How does an antibody grip a surface crowded with arginine and lysine? Their positive tips invite acidic partners, but their long, flexible stems also offer carbon to pack against. That was the problem posed by this site on an ArsR family transcriptional regulator from a Nitrososphaeria archaeon. All structures and outcomes here were computed, and none came from an experiment.

The target: MLENELIDRVADVLGALGNRTRLRIIKLIAETDRPLHIKALSRALKVRYSAIYRHVATLRKAGIVTVHEVGRSRVVALRHQKELDDLLKIATQFTK

The starting antibody Fv: VH: EVKLEESGGGLVQPGGSMKLSCAASGFTFGGYRMDWVRQSPEKGLEWVAEIDSKDNGYAIHYAESVKGRFTVSRDDSKSSVYLQMNSLRAEDTGIYYCSGDTFDYWGQGTLVTVSA VL: QVVLTQSPGIMSASPGEKVTITCSASSSVDFIYWFQQKPGTSPKLWIYSTSKLASGVPARFRGSGSGTSYSLTISRMEAEDAATYYCQQYDDDLYTFGGGTKLEIK

The predicted pose of the binder on its target:
Amino acid sequence: MLENELIDRVADVLGALGNRTRLRIIKLIAETDRPLHIKALSRALKVRYSAIYRHVATLRKAGIVTVHEVGRSRVVALRHQKELDDLLKIATQFTK
Amino acid sequence: EVKLEESGGGLVQPGGSMKLSCAASGFTFGGYRMDWVRQSPEKGLEWVAEIDSKDNGYAIHYAESVKGRFTVSRDDSKSSVYLQMNSLRAEDTGIYYCSGDTFDYWGQGTLVTVSA
Amino acid sequence: QVVLTQSPGIMSASPGEKVTITCSASSSVDFIYWFQQKPGTSPKLWIYSTSKLASGVPARFRGSGSGTSYSLTISRMEAEDAATYYCQQYDDDLYTFGGGTKLEIK
């Protein structure tokens, strides 16, 4: 099962996923099949820019997304998208 | 199924006060942003106020036209959101909708008439 | 601030007719949302993220567009489609609705 030395790191990853807005960010990027800048995420989800910025920072710190500068914009891409999709599919089993 | 039900509307004189309530069911209320939107023949649909979920820090924002006069609040234990309206004006007349999950769900609306 | 202009303001269509309603933005936006409202009822989310149908929306509806020009199309008008349609966007922490298009059945 989970090794003791990984508890804190795994808790951070799962904690980053344990938020409805952060899951919607992940879903939107996955559905669009391209990186999205923070302003586009804010527009699509109708969530304040500052809140999206903080959520992206949380996801980045947990290793779930990467943030890249393209011109003057910061774009957000999923890291390990296949593994993330598998994890979330398993999580849906617990909603039954 | 999600259900939102507004109440508390009615006739009020200019300068008066009124409190609207919205009771929600069919979803985990505490996890969703809630909004008030009003509708009038002159202005159409107009966003009024938001109160966000714990996920987004319970942030509150108001349309400029109502700042200082309206106060939005929520009680997650009662699955309810409220709009306290003070210093009411004729231009505040309209149907007030409670909306959830960033306008995915709407209540039936409650009519507010501000008239001498 | 982005201004959304809907055209036409009101129109009629016969059953089976193709209907197109437009939403024009004063500056470029990424996404447009559409709401349907029938008299005496509240708005309902109809099309989200420009082109995706909300749950229960008939397949005859289609959303499209990019930049400043967006549309809602009904491939074959039905009597139940008579309603007012509103477009919406969100930019710079401001929600903007179009003025609506009233669609009537002939």

H: and L: mark the antibody's heavy and light chains, each numbered sequentially, and unprefixed residues belong to the target. The starting design served as the first lead.

## Candidate 1

L:D93Y replaced a CDR-L3 aspartate that packed on Arg48 and hydrogen-bonded to it and to the Tyr49 backbone. The candidate ranked far worse than the current lead, with no reliable pose. In this setting, the aspartate's contacts may have been hard to spare.

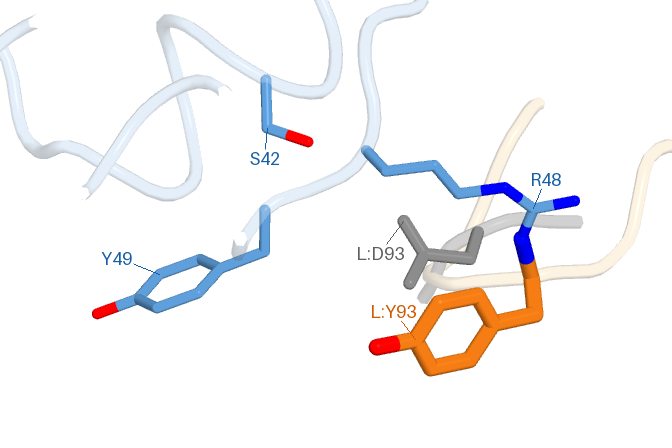
L:D93Y near Ser42, Arg48 and Tyr49, with the old side chain gray, the new one orange and the target blue. Dashes in these pictures mark polar contacts in a single prediction; the text follows the consensus of the predictions, so the two can differ.

## Candidate 2

H:E50P removed a salt bridge to Arg48, while L:F31H changed a ring resting on Arg43 and Ala44. The pair was far inferior by the score, and its placement was uncertain. Proline cannot pair with arginine and may have strained the backbone, though histidine could share the blame.

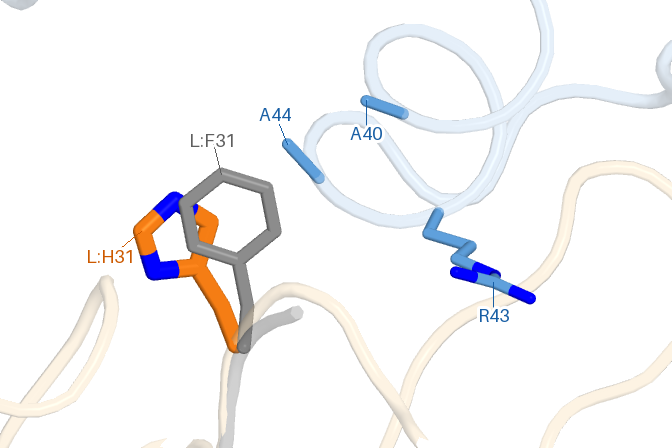
L:F31H near Ala40, Arg43 and Ala44, overlaid on the earlier pose.

## Candidate 3

H:D55N altered a CDR-H2 aspartate bonded to Asn19 and Arg20, H:D101Y removed a salt bridge to Arg24, and L:S28G changed a residue without steady contact. Together they ranked worse. H:Asn55 only grazed Asn19, L:Gly28 brushed Arg43, and H:Tyr101 found no partner. Losing two salt bridges plausibly outweighed new packing between L:Tyr90 and Arg48.

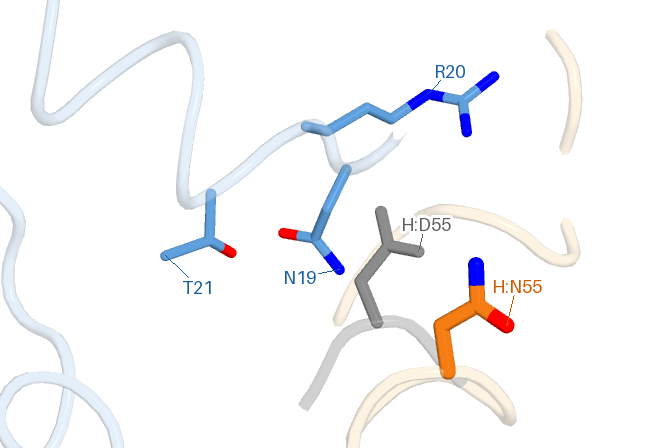
H:D55N beside Asn19, Arg20 and Thr21.

## Candidate 4

H:T28N changed a CDR-H1 threonine that just reached Arg20. It proved inferior by the score. Asparagine made the same faint contact, leaving the drop unexplained.

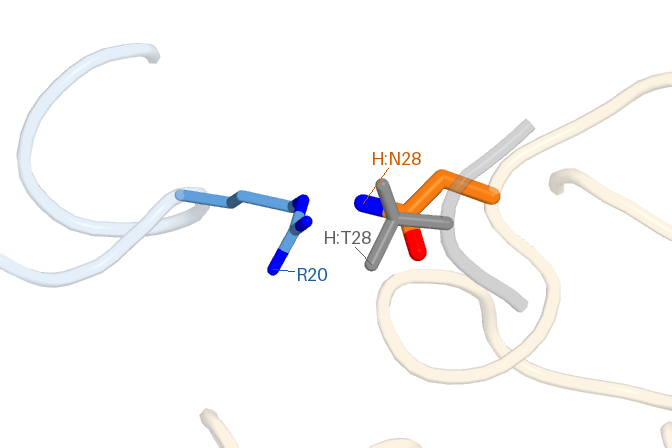
H:T28N beside Arg20.

## Candidate 5

H:R33P replaced an arginine hydrogen-bonded to the Lys46 backbone. In CDR-L1, L:D30Q removed a salt bridge to Arg43, and L:F31L swapped the ring on Arg43 and Ala44. The trio ranked far worse and gave no dependable pose, perhaps because it disturbed the hold on Lys46 and Arg43 at once.

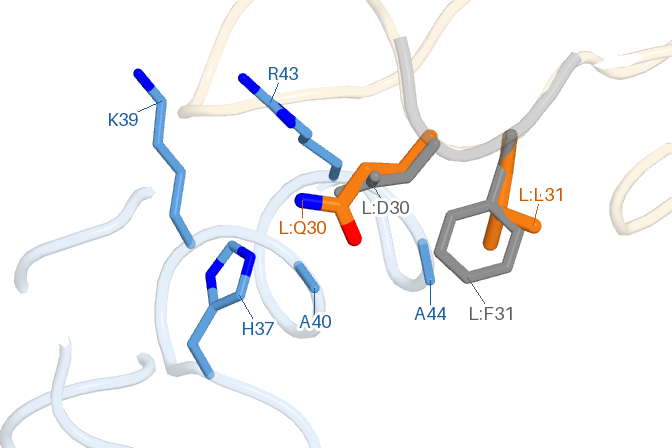
L:D30Q and L:F31L near Lys39, Arg43 and Ala44, overlaid on the earlier pose.

## Candidate 6

H:T102A trimmed a CDR-H3 threonine that lay against Lys46. The result ranked worse. Alanine still packed there, so the contacts offered no clear reason.

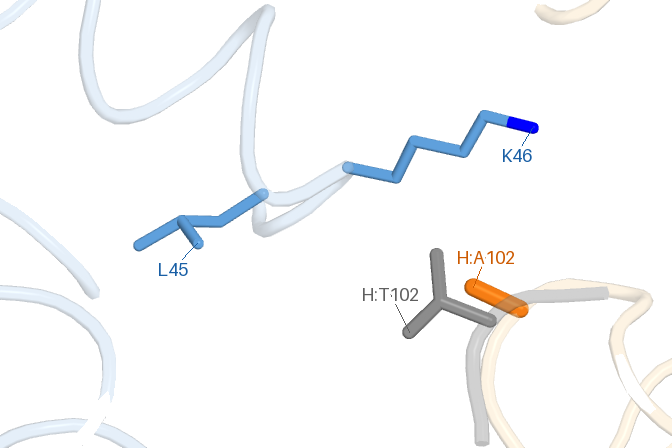
H:T102A beside Leu45 and Lys46.

## Candidate 7

H:D55K reversed the charge facing Arg20, and H:F103Y added a hydroxyl to a ring on Lys46. By the score this was far inferior, with no settled pose. Repulsion between the new lysine and Arg20 was a likely contributor.

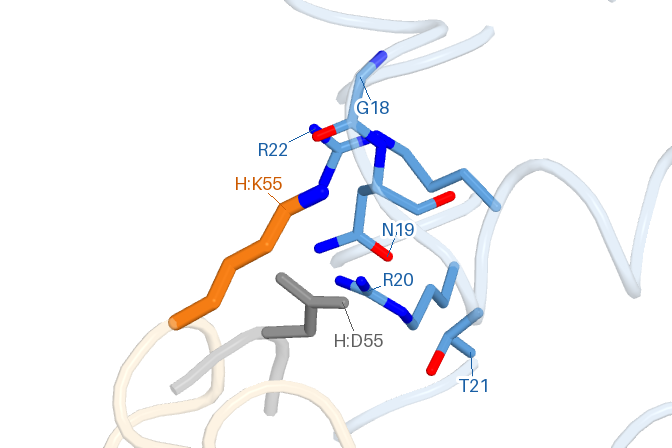
H:D55K near Asn19, Arg20 and Arg22, overlaid on the earlier pose.

## Candidate 8

H:G57W put a large ring on a CDR-H2 position without steady contact. With it came H:T102A, at Lys46, and L:D93Y, at Arg48 and Tyr49. This combination ranked better and became the current lead.

H:Trp57 packed on Ala51, Arg54 and His55, a helical patch suited to a broad, flat side chain. The backbones of H:Ala102, L:Tyr93 and H:Asp55 bonded to Lys46, Arg48 and His55, respectively. Meanwhile, the H:Asp101 bridge to Arg24, the L:Gln88 bond to Lys46 and the L:Phe31 contact with Ala44 disappeared. Since the other two edits had each hurt alone, tryptophan probably drove the gain, but it was never tested separately.

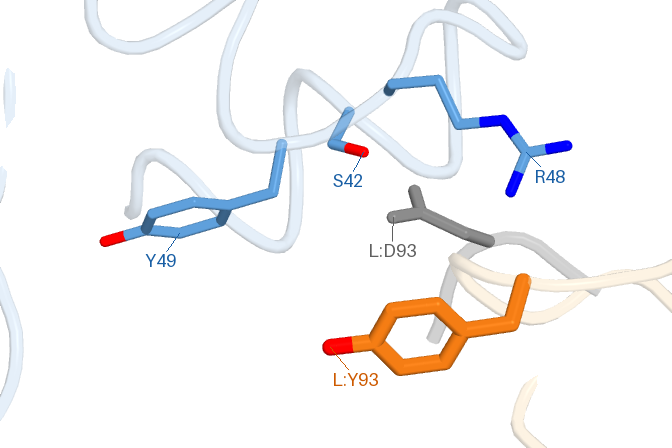
L:D93Y beside Ser42, Arg48 and Tyr49.

## Candidate 9

H:D101S replaced the now unpaired aspartate, and L:Y90Q changed a CDR-L3 tyrosine that by then only skimmed Ser42, Arg43 and Lys46 through Arg48. The pair was superior by the score, and both edits were kept. H:Ser101 had no steady partner, L:Gln90 grazed Lys46, and L:Phe31 slipped off Arg43. These contacts did not account for the gain.

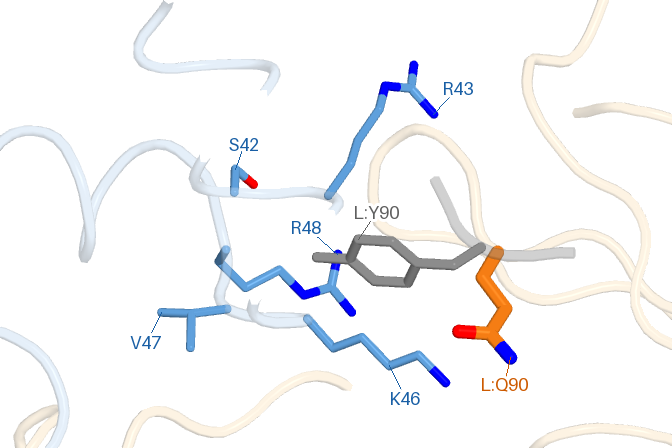
L:Y90Q near Arg43, Lys46 and Arg48.

## Candidate 10

H:D55T replaced the aspartate engaging Asn19, Arg20 and His55, while L:D92N neutralized one that no longer held the target. The candidate ranked far worse, without a trustworthy pose. Threonine's inability to form the Arg20 salt bridge seemed the likelier cause.

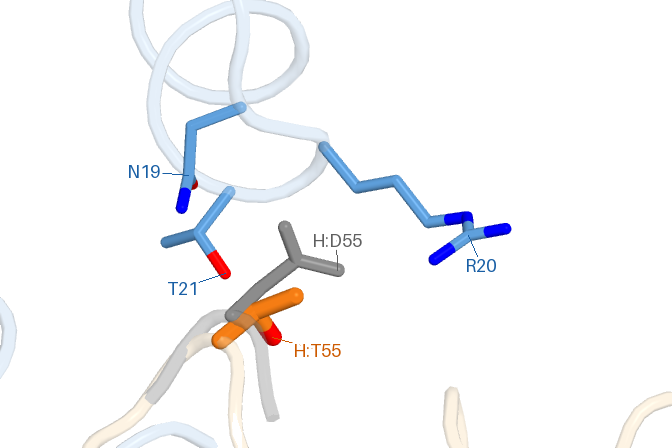
H:D55T beside Asn19, Arg20 and Thr21.

## Candidate 11

H:E50W and L:D91L exchanged the acids paired with Arg48 and Arg43 for hydrophobic groups, and L:Y93W enlarged a ring on Arg48. The score placed this far below the current lead. No convincing pose emerged, possibly because two arginines lost partners while bulk increased.

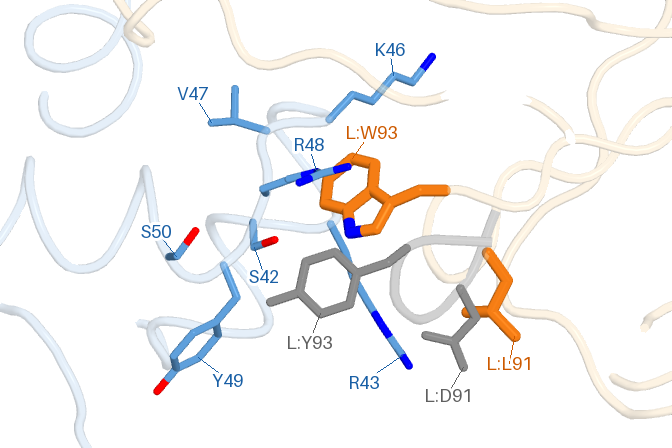
L:Y93W and L:D91L near Arg43, Lys46 and Arg48.

## Candidate 12

H:D55E lengthened the acid at Arg20, H:N56R replaced an asparagine bonded to Thr21 and His55, and L:Y93M removed the ring on Arg48. These ranked far worse, leaving the pose unresolved. Longer side chains may not have fitted the close CDR-H2 network, and arginine added positive charge beside a basic surface.

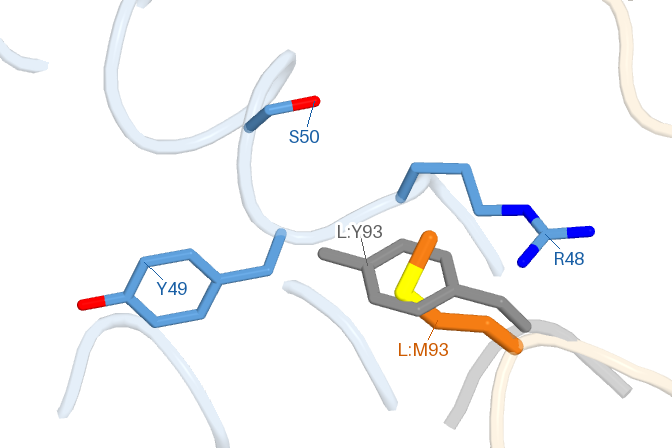
L:Y93M near Arg48, Tyr49 and Ser50, overlaid on the earlier pose.

## Candidate 13

H:N56E changed the partner of Thr21 and His55, H:W57D removed the ring on Ala51, Arg54 and His55, and L:Y95L replaced a tyrosine brushing Arg48. The candidate was far inferior by the score and could not be placed reliably. Added acids apparently could not make up for the lost hydrogen bonds and packing.

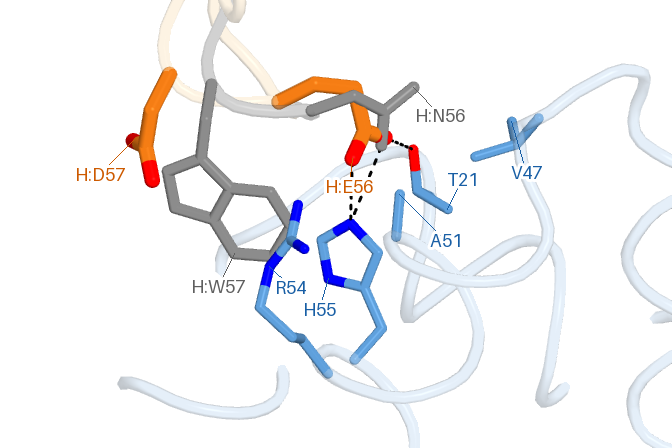
H:N56E and H:W57D near Thr21, Ala51, Arg54 and His55.

## Candidate 14

L:L94E made a CDR-L3 leucine with no steady target contact acidic. It ranked better and was carried forward. Glutamate made no steady contact either, but H:Asn56 now packed on Thr21 and L:Tyr95 on Arg48. Long-range attraction to the basic site, or a subtle loop shift, could explain the benefit.

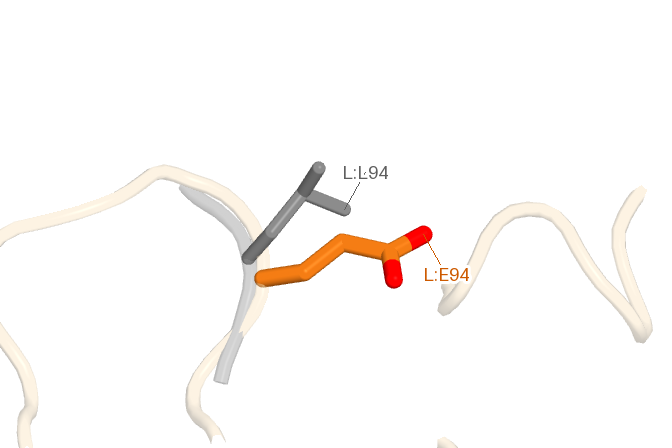
L:L94E, with no target residue close enough to draw.

## Candidate 15

H:E50D shortened the acid paired with Arg48, L:D91E lengthened the one paired with Arg43, and L:Y95D replaced a tyrosine that packed on and bonded to Arg48. The set ranked far worse.

H:Asp50 and L:Asp95 both bridged to Arg48, L:Glu91 switched to Lys39, and further bridges formed at Lys39 and Lys46. However, H:Arg33 lost its Lys46 backbone bond and sat near the like-charged Arg48, while packing on Lys46 and Thr21 diminished. The extra ion pairs seemingly came at the expense of fit.

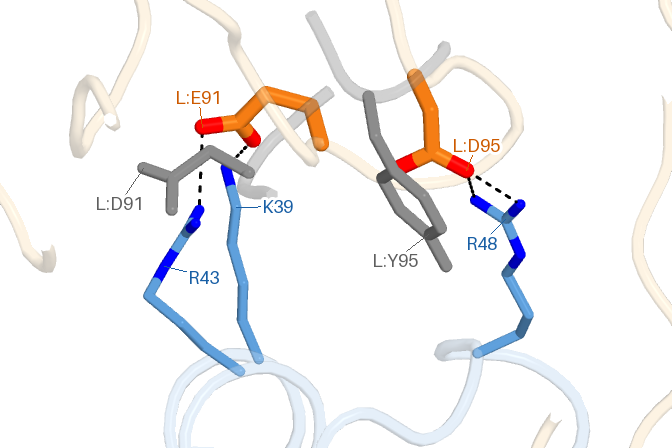
L:D91E and L:Y95D near Lys39, Arg43 and Arg48.

## Candidate 16

H:S53D changed a serine without steady contact, H:N56D charged the partner of Thr21 and His55, and H:W57N removed the ring on Ala51, Arg54 and His55. Far inferior by the score, this candidate lacked a credible pose. Losing tryptophan's broad surface and the asparagine's hydrogen-bond donor probably contributed.

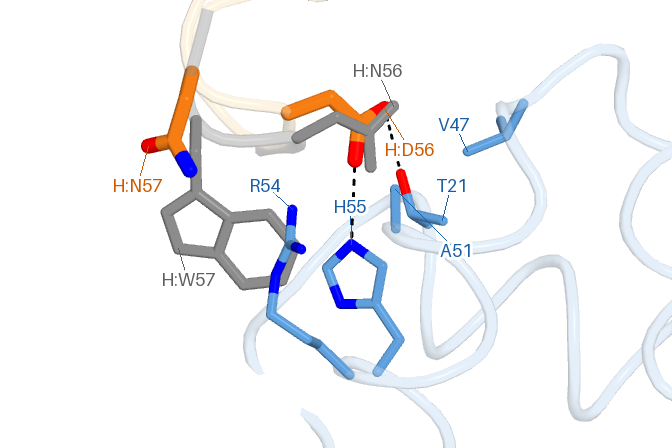
H:N56D and H:W57N near Thr21, Ala51, Arg54 and His55.

## Candidate 17

H:A102N enlarged the alanine against Lys46, and L:D30S removed an acid bridged to Arg43. The pair ranked worse. Both new residues only grazed those partners, and packing of L:Asp91 on Arg43 and H:Asn56 on Thr21 was lost, suggesting a looser interface.

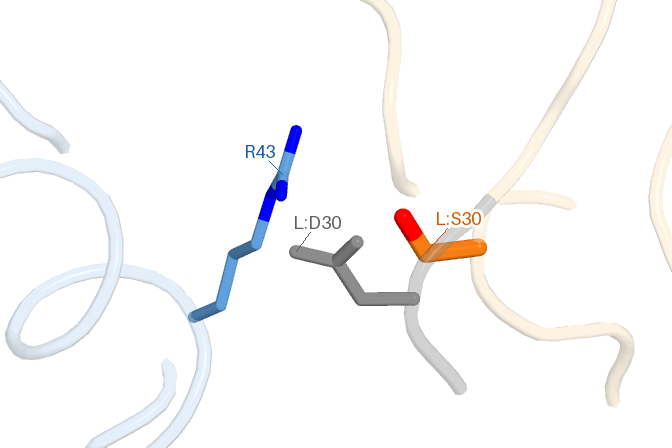
L:D30S beside Arg43.

## What the predictions favor

Candidate 14 was the best overall, ranking far better than the start with a confidently predicted interface. It carried H:G57W, H:D101S, H:T102A, L:Y90Q, L:D93Y and L:L94E.

Its sequence: VH: EVKLEESGGGLVQPGGSMKLSCAASGFTFGGYRMDWVRQSPEKGLEWVAEIDSKDNWYAIHYAESVKGRFTVSRDDSKSSVYLQMNSLRAEDTGIYYCSGSAFDYWGQGTLVTVSA VL: QVVLTQSPGIMSASPGEKVTITCSASSSVDFIYWFQQKPGTSPKLWIYSTSKLASGVPARFRGSGSGTSYSLTISRMEAEDAATYYCQQQDDYEYTFGGGTKLEIK

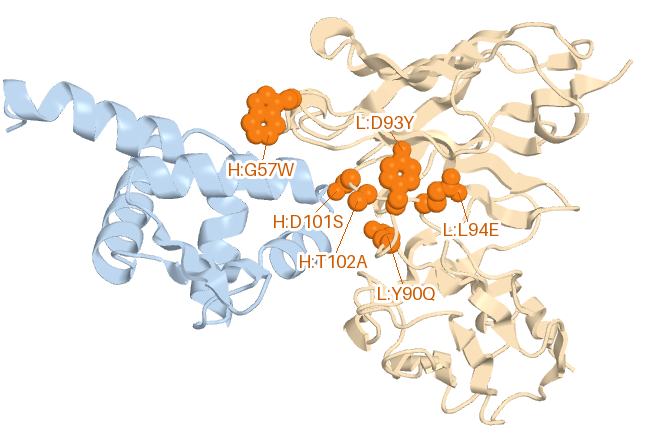
The final complex, with the target pale blue, the antibody pale orange and the changed side chains as orange spheres.

The predictions favored well-placed acids: H:Asp55 at Arg20, H:Glu50 at Arg48, and L:Asp30 and L:Asp91 at Arg43. They also favored a neutral amide at H:56 for Thr21 and His55, and a broad aromatic at H:57 over Ala51, Arg54 and His55. L:Tyr93 and L:Tyr95 packed on Arg48, while L:Tyr33, L:Gln90 and H:Ala102 lined Lys46 and H:Arg33 held its backbone. An acid just outside the contact surface, at L:94, helped too.

The models argued against neutralizing or resizing those paired acids, adding positive charge in CDR-H2, placing proline at contact positions, and trading aromatic packing for more salt bridges. Most of these warnings came from combined edits, so individual blame remained uncertain. Context mattered as well, since two edits that hurt alone both belonged to the best design.